The target is a DUF5667 domain-containing protein from Candidatus Portnoybacteria, or possibly one domain of it: MSEKSGEFEQIKPEFRENEQEKKYREIREEFVRQALEGQIPNRDLIKRMKDAARELGARADMINEDVAKQNMTPEQRQIVENRKSELNQAAADKTRENIKRWQQEEK

The starting design is a minibinder of 87 residues: MVKVSIDVTENKEGLETIIILIEGLKKVDIEEVIEFVKELLKEFGLDEDVEIEEGDNDVILTLKNAAVFINYDDNEVFIVLIFRKKQ

The predicted pose of the binder on its target:
């Protein structure tokens, strides 16, 4: 009895998370919260975060979080996206180099 | 096959979080992983003294302006870097 007529759902294009992205974000936020309190996050939370990130793959950061959603100008959003791309490339390049060394079986 | 997944986020207080999951490794040398993390920290402007705490399958790096959590096994490495963006 609390509902009113005219409740047509509008999907807002500026921010949209699917269920997996929401699950990952919530797990990540809890992990960061525990880390800032100076505690090692429990193993179950680490496993859940790993599983959620694995499901999203390299695109886990495609959804703008509370920072990108909350009060960012288009310029600030672009700076965040540029930084994310830069950091992703640096991490990927460095990881690729190290993986080659890490996986060599011969002396 | 080795797979790398990277997530970079920033919360509303300007806290940067970088999450790296590396899967499918044949072996993991944690000392090489720590050096990799130190190089990333330098690239992000965090060339600070590092306190290292090692557990069985966990490593924690503590800096003045950052914290890093590493979880690993024989075949994968999971890294969470948490730091505040410099002004």

The site is largely helical. On one side, the binder's strands meet the target's hydrophobic F31, V32, I46 and M49 and its basic R28, R43, K50 and R54. On the other, strands and a helix meet the target helix running through R83, L87, K94 and W102. All structures and outcomes here are computed predictions, with nothing measured in an assay.

The first design changes S to K at position 5, in the binder's first strand, and E to R at position 32, in its helix. S5 only grazes the target's G57, while E32 rests against the target's W102. The modelled interface improves, and this becomes the running best. K5 lies lightly along the target's A53, R54 and G57. R32 keeps the tryptophan contact and forms a salt bridge with the target's E105, and the binder's E39 now engages the target's N98 and R101. Placing a positive charge near E105 plausibly helps, though neither substitution is tested alone.

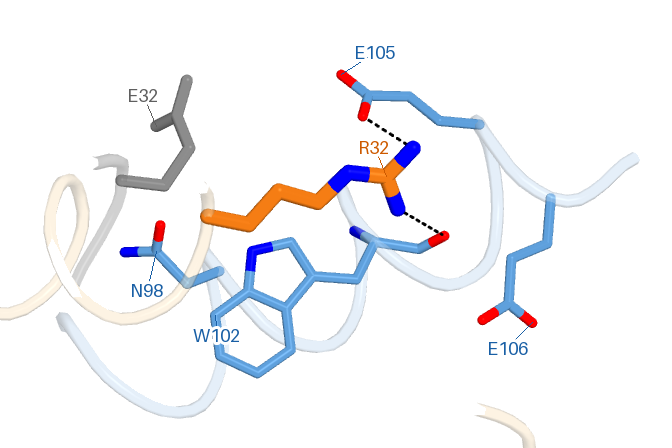
E to R at position 32, with the old side chain gray, the new one orange, and the target's N98, W102, E105 and E106 blue. The close-ups each come from a single predicted structure, whose polar contacts are dashed; some don't hold up in repeat predictions, and the text doesn't count them.

Next come K back to S at position 5 and E to K at position 10, on the same strand. K5 has only its light contacts, whereas E10 forms a salt bridge with the target's R83. The modelled interface deteriorates, and no reliable pose emerges. Lysine may be repelled by R83, but the shortened side chain at position 5 could also be responsible.

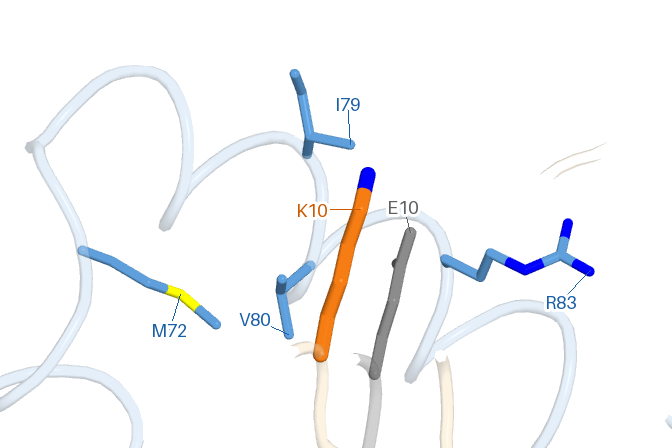
E to K at position 10, near the target's M72, V80 and R83.

Another design pairs I to Q at position 6 with L to F at position 15. I6 sits on the target's A91 and A92, and L15, in the second strand, on the target's L36. The modelled interface holds about level, so the running best stays. Both new residues keep those contacts, and Q6 adds a hydrogen bond to the target's T95. These positions seem to have some latitude, although opposing effects could be cancelling.

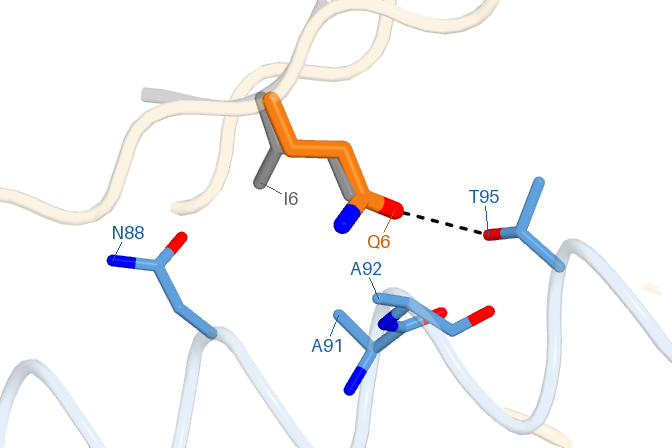
I to Q at position 6, beside the target's N88, A91, A92 and T95.

V to Y at position 8 replaces a small first-strand side chain that lies against the target's L87 and N88. This time the modelled interface deteriorates, leaving the binder's placement uncertain. A tyrosine ring is probably too bulky for a spot where the strand runs close to the target helix.

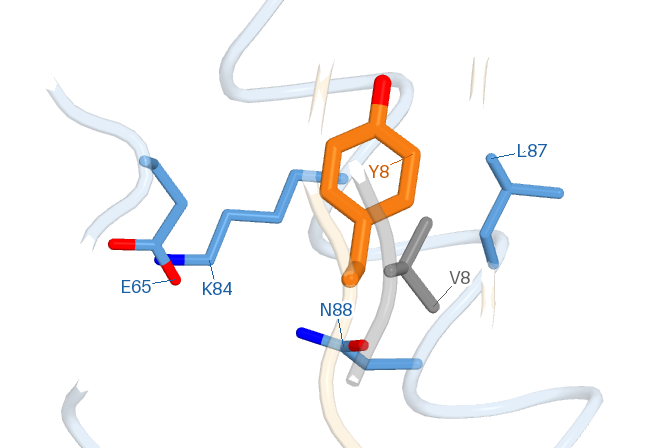
V to Y at position 8, among the target's E65, K84, L87 and N88.

In the binder's helix, L to E at position 40 alters a residue that leans on the target's K94. The modelled interface deteriorates sharply, with no dependable pose. An acid beside a lysine may look attractive, but lysine also has a long hydrocarbon stem that leucine can cover. Glutamate likely gives up that hydrophobic fit and may disturb the binder's own core.

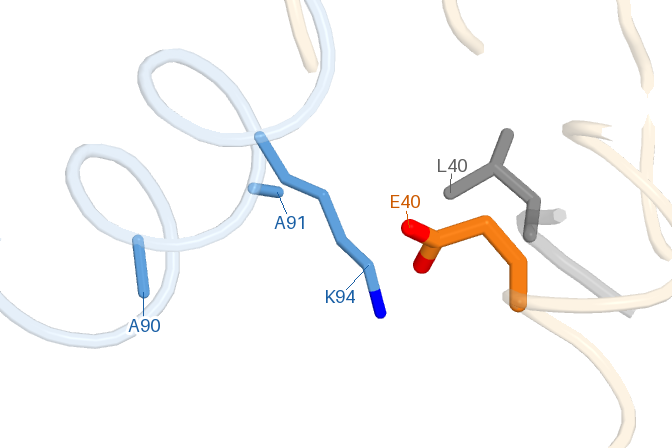
L to E at position 40, by the target's A90, A91 and K94.

D to N at position 58, in the fourth strand, changes the salt-bridge partner of the target's R43. The result is a deterioration of the modelled interface. N58 loses the bridge and merely brushes the target's I46. Since asparagine is nearly the same size and shape as aspartate, the missing negative charge is the likely cause.

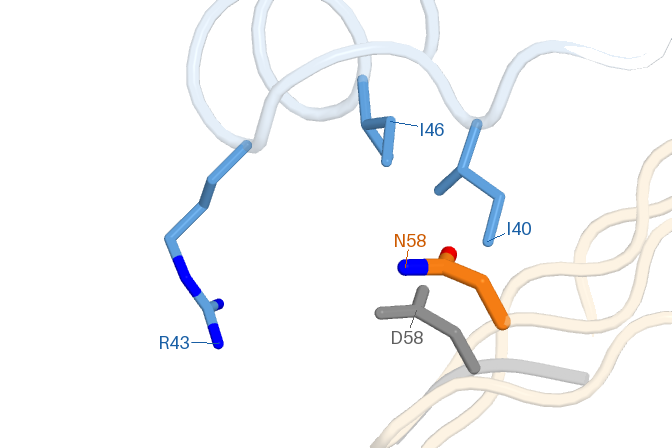
D to N at position 58, with the target's I40, R43 and I46.

The following design combines K to E at position 5 with D to F at position 58. K5 skims the target's A53, R54 and G57, and D58 pairs with the target's R43. The modelled interface deteriorates, and the complex cannot be placed with confidence. Phenylalanine cannot supply the charge that position 58 appears to need, which may be explanation enough. The reversal at position 5 cannot be judged separately.

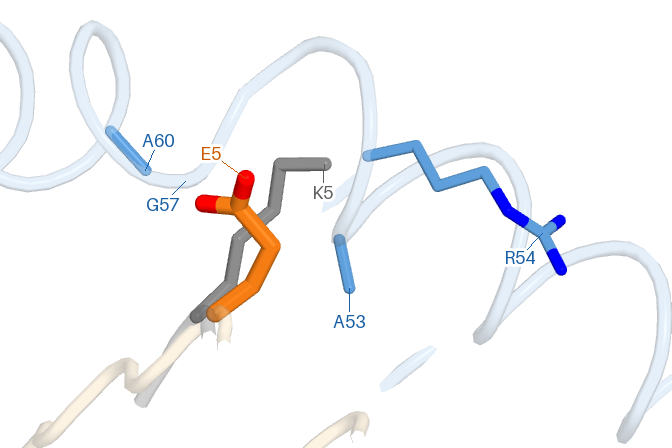
K to E at position 5, near the target's A53, R54, G57 and A60.

L to A at position 25 comes together with R to Q at position 84. L25, in a binder loop, presses on the target's W102, while R84, in the last strand, hardly reaches the target's L36. Again the modelled interface deteriorates without a settled pose. Alanine would cover less of the tryptophan, making it the likelier cause, though the other substitution may contribute.

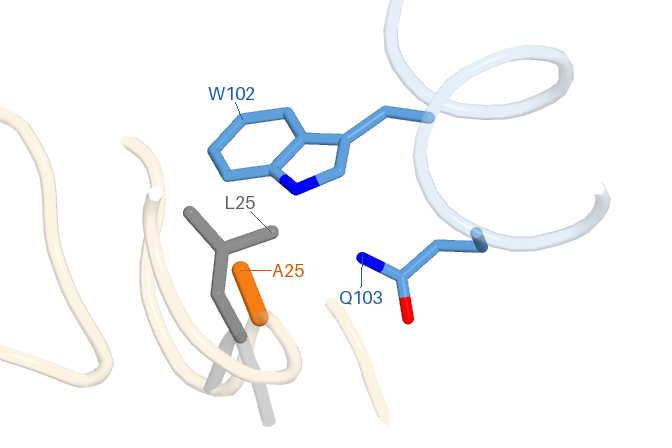
L to A at position 25, next to the target's W102 and Q103.

Now the substitutions are E to T at position 39 and D to R at position 58. The helix residue E39 makes a hydrogen bond to the target's N98 and a salt bridge with its R101, and D58 holds the target's R43. Together they make the modelled interface deteriorate, and no trustworthy pose results. Besides removing the acids, the pair would set an arginine against R43, which is probably unfavorable.

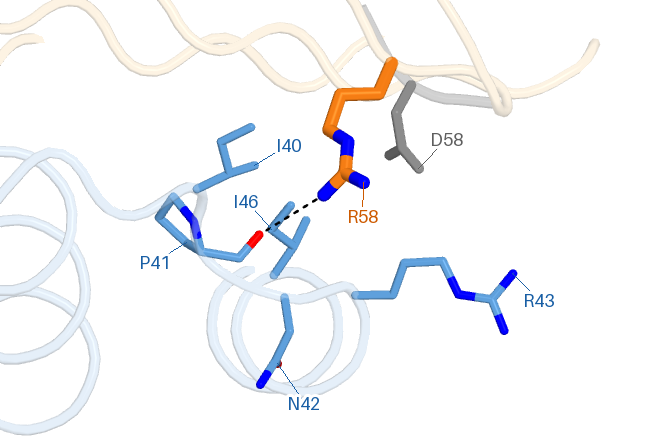
D to R at position 58, facing the target's I40, P41, R43 and I46.

A further design takes E to N at position 39 and E to K at position 76. E39 meets the target's N98 and R101, while E76, in the last strand, forms salt bridges with the target's K50 and R54. A large deterioration of the modelled interface follows, with the binder's position unresolved. Lysine at position 76 would bring positive charge into an already basic patch. That is a plausible cause, but it is not separated from the change at position 39.

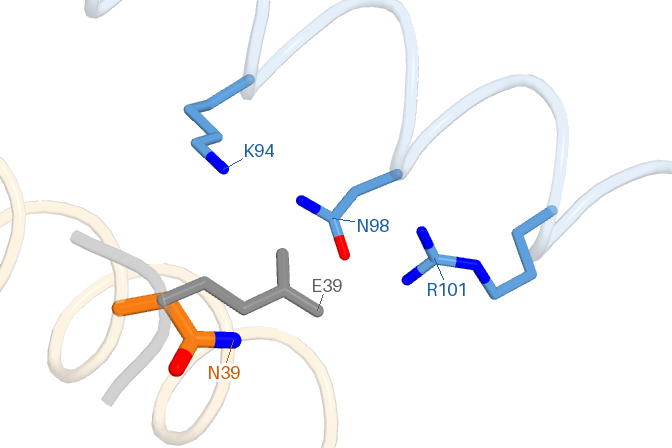
E to N at position 39, near the target's K94, N98 and R101.

E to A at position 10 is joined by D to E at position 56. E10 lies against the target's R83 in a salt bridge, and D56, in a loop, has no lasting contact. The modelled interface improves, and both substitutions enter the running best. A10 just reaches the target's V80, and E56 just reaches the target's R43. Meanwhile, the binder's K5 gains hydrogen bonds to the backbone of the target's A53 and R54. A small resettling of the binder may explain the gain, which cannot be assigned to either substitution. The salt bridge from position 10 is evidently dispensable in this combination.

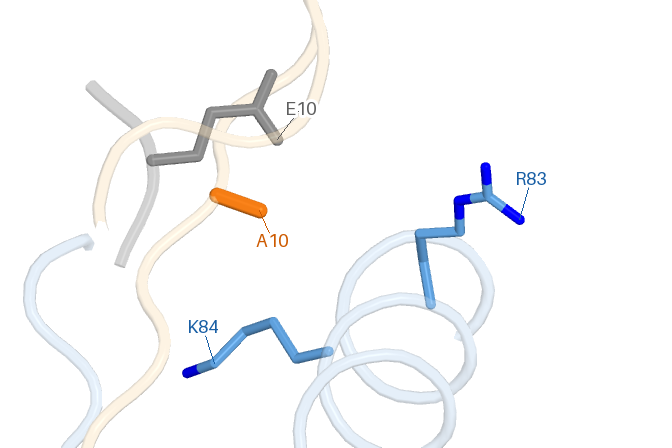
E to A at position 10, beside the target's R83 and K84.

On this new background, a design makes I to L at position 6 and F to Q at position 78. I6 contacts the target's N88, A91 and A92, with a backbone hydrogen bond to N88. F78, in the last strand, covers the target's M49 and K50. The modelled interface deteriorates greatly, and the binder shifts. L6 keeps only A91 and Q78 only K50, while the binder's K5 and D7 lose hydrogen bonds. Because position 6 accepted glutamine earlier, taking the aromatic ring off M49 is the stronger suspect, though leucine's different branching could matter too.

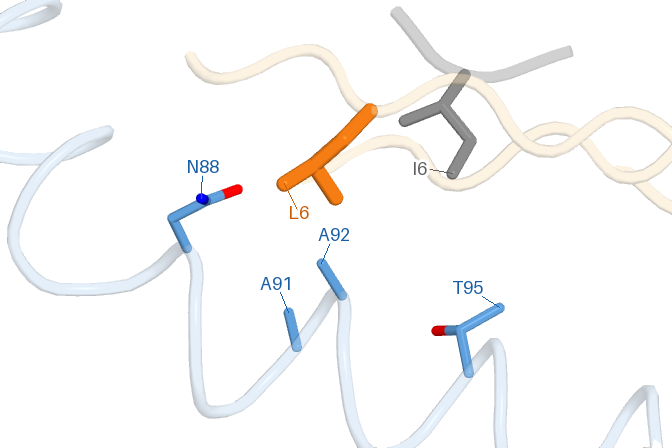
I to L at position 6, against the target's N88, A91, A92 and T95.

L to V at position 40 returns to the helix residue that rests on the target's K94. The modelled interface deteriorates severely, and the prediction offers no firm pose. Valine is hydrophobic, but it is shorter than leucine and less suited to a helix. Taken with the glutamate result, this suggests that the position needs leucine's reach and shape as well as its nonpolar character.

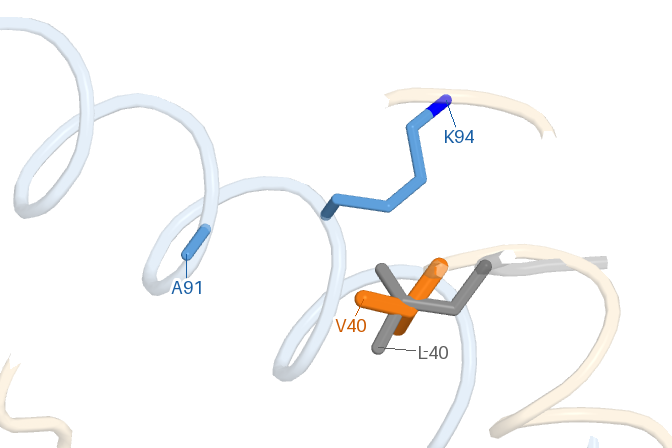
L to V at position 40, near the target's A91 and K94.

Further along the helix, F to N at position 44 replaces a ring that lies on the target's L87. The modelled interface is essentially unchanged, and the substitution is not kept. N44 makes only a faint contact with L87. The ring may be expendable because other binder residues, including V8, also cover that leucine.

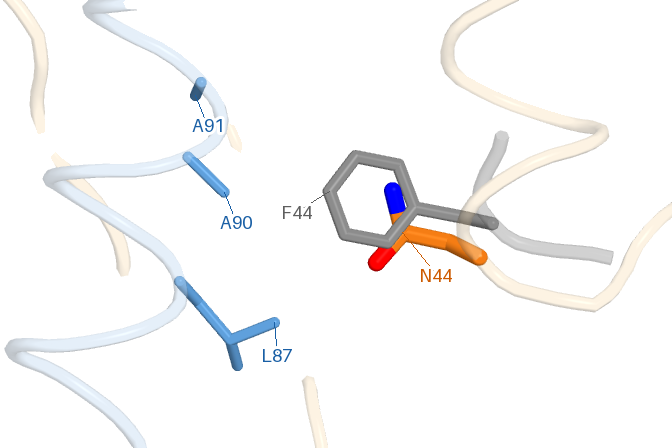
F to N at position 44, by the target's L87, A90 and A91.

E to R at position 39 reverses a charge that pairs with the target's K94 and R101 and hydrogen-bonds to its N98. Little changes in the overall quality of the modelled interface, and the running best stands. The binder does move, however. R39 forms a salt bridge with the target's E105, and the binder's V4 and I6 slide along the target helix to I99 and to T95 and R96, respectively. The new contacts seem to compensate for the old, so the earlier losses with threonine and asparagine cannot simply be blamed on removing this acid.

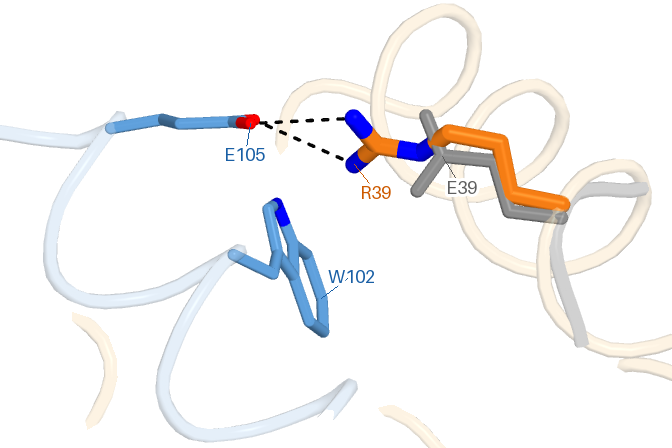
E to R at position 39, with the target's W102 and E105 and the old binder laid onto the new pose.

K to I at position 5 changes a residue that by now donates hydrogen bonds to the backbone of the target's A53, R54 and L56. With it, the modelled interface deteriorates. I5 rests against R54 but has no side-chain donor. Lysine's long reach and charged tip probably suit the backbone carbonyls exposed where this target helix ends, a reading consistent with the earlier designs carrying serine or glutamate here.

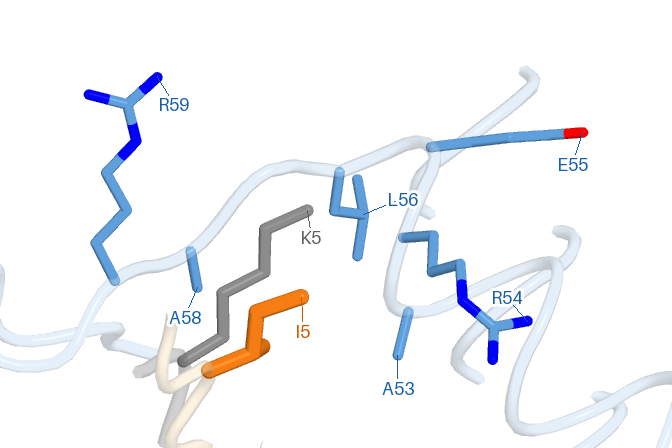
K to I at position 5, along the target's A53, R54, E55 and L56.

In the second strand, I to L at position 20 alters a residue in only glancing contact with the target's T95. The modelled interface improves, making this the running best. L20 touches T95 just as lightly, so its own contacts do not explain the gain. Elsewhere, the binder's A10, L15 and E16 pick up the target's K84, L36 and R83, respectively, while some other contacts lapse. The effect may be indirect, through packing within the binder.

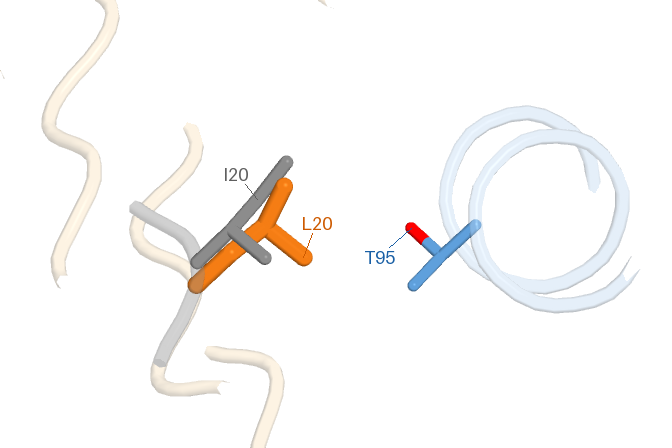
I to L at position 20, near the target's T95.

G to E at position 55 is tried with N to D at position 71. G55, in a loop, has no consistent target contact. N71, in the fifth strand, sits on the target's I46 and K50 and hydrogen-bonds to K50. The modelled interface deteriorates markedly. This happens even though E55 forms a salt bridge with the target's R43 and D71 forms one with K50. D71 no longer contacts I46, and burying a charge there may be costly. Replacing glycine could also strain the loop, and the two effects cannot be told apart.

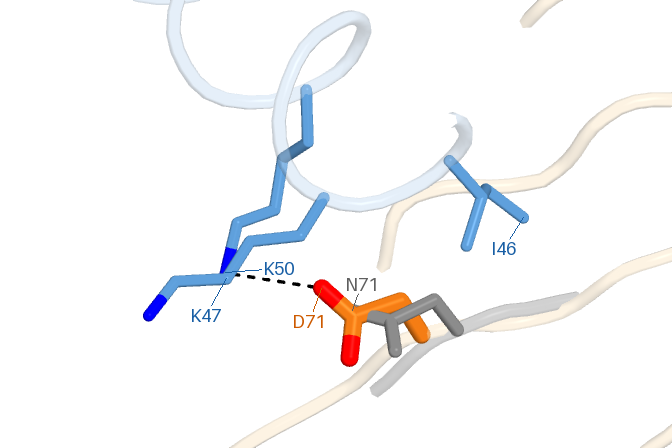
N to D at position 71, beside the target's I46, K47 and K50.

The best design overall carries S to K at position 5, E to A at position 10, I to L at position 20, E to R at position 32 and D to E at position 56. Its modelled interface is confidently predicted and greatly improved over the start: MVKVKIDVTANKEGLETIILLIEGLKKVDIERVIEFVKELLKEFGLDEDVEIEEGENDVILTLKNAAVFINYDDNEVFIVLIFRKKQ

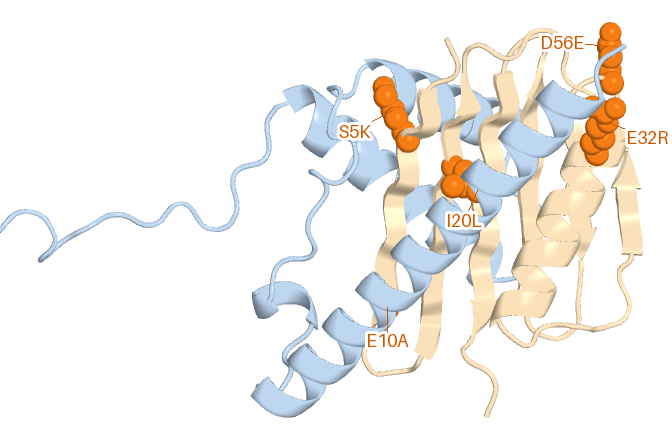
The whole final complex, with the target pale blue, the binder pale orange and the side chains that differ from the start as orange spheres.

Against this target, the predictions favor a binder with closely fitting hydrophobic side chains and a few well-placed charges. Single substitutions give the clearest support to the binder's compact V8 against the target's L87 and N88, its L40 against K94, its acidic D58 against R43, and its K5 reaching the backbone at A53, R54 and L56. Leucine is also preferred to isoleucine at binder position 20. Paired substitutions suggest, less firmly, keeping the binder's aromatic F78 on the target's M49, its acidic E76 between K50 and R54, its L25 and R32 around W102, and a neutral N71 by I46. Binder positions 6, 15, 39 and 44 each accept at least one alternative, and position 10 can do without its acid.

The predictions disfavor a large ring at position 8, a shorter or charged residue at position 40, and the loss of charge at position 5 or 58. They also caution against placing positive side chains opposite the target's R43, K50 or R83, and against adding a salt bridge at the expense of existing packing.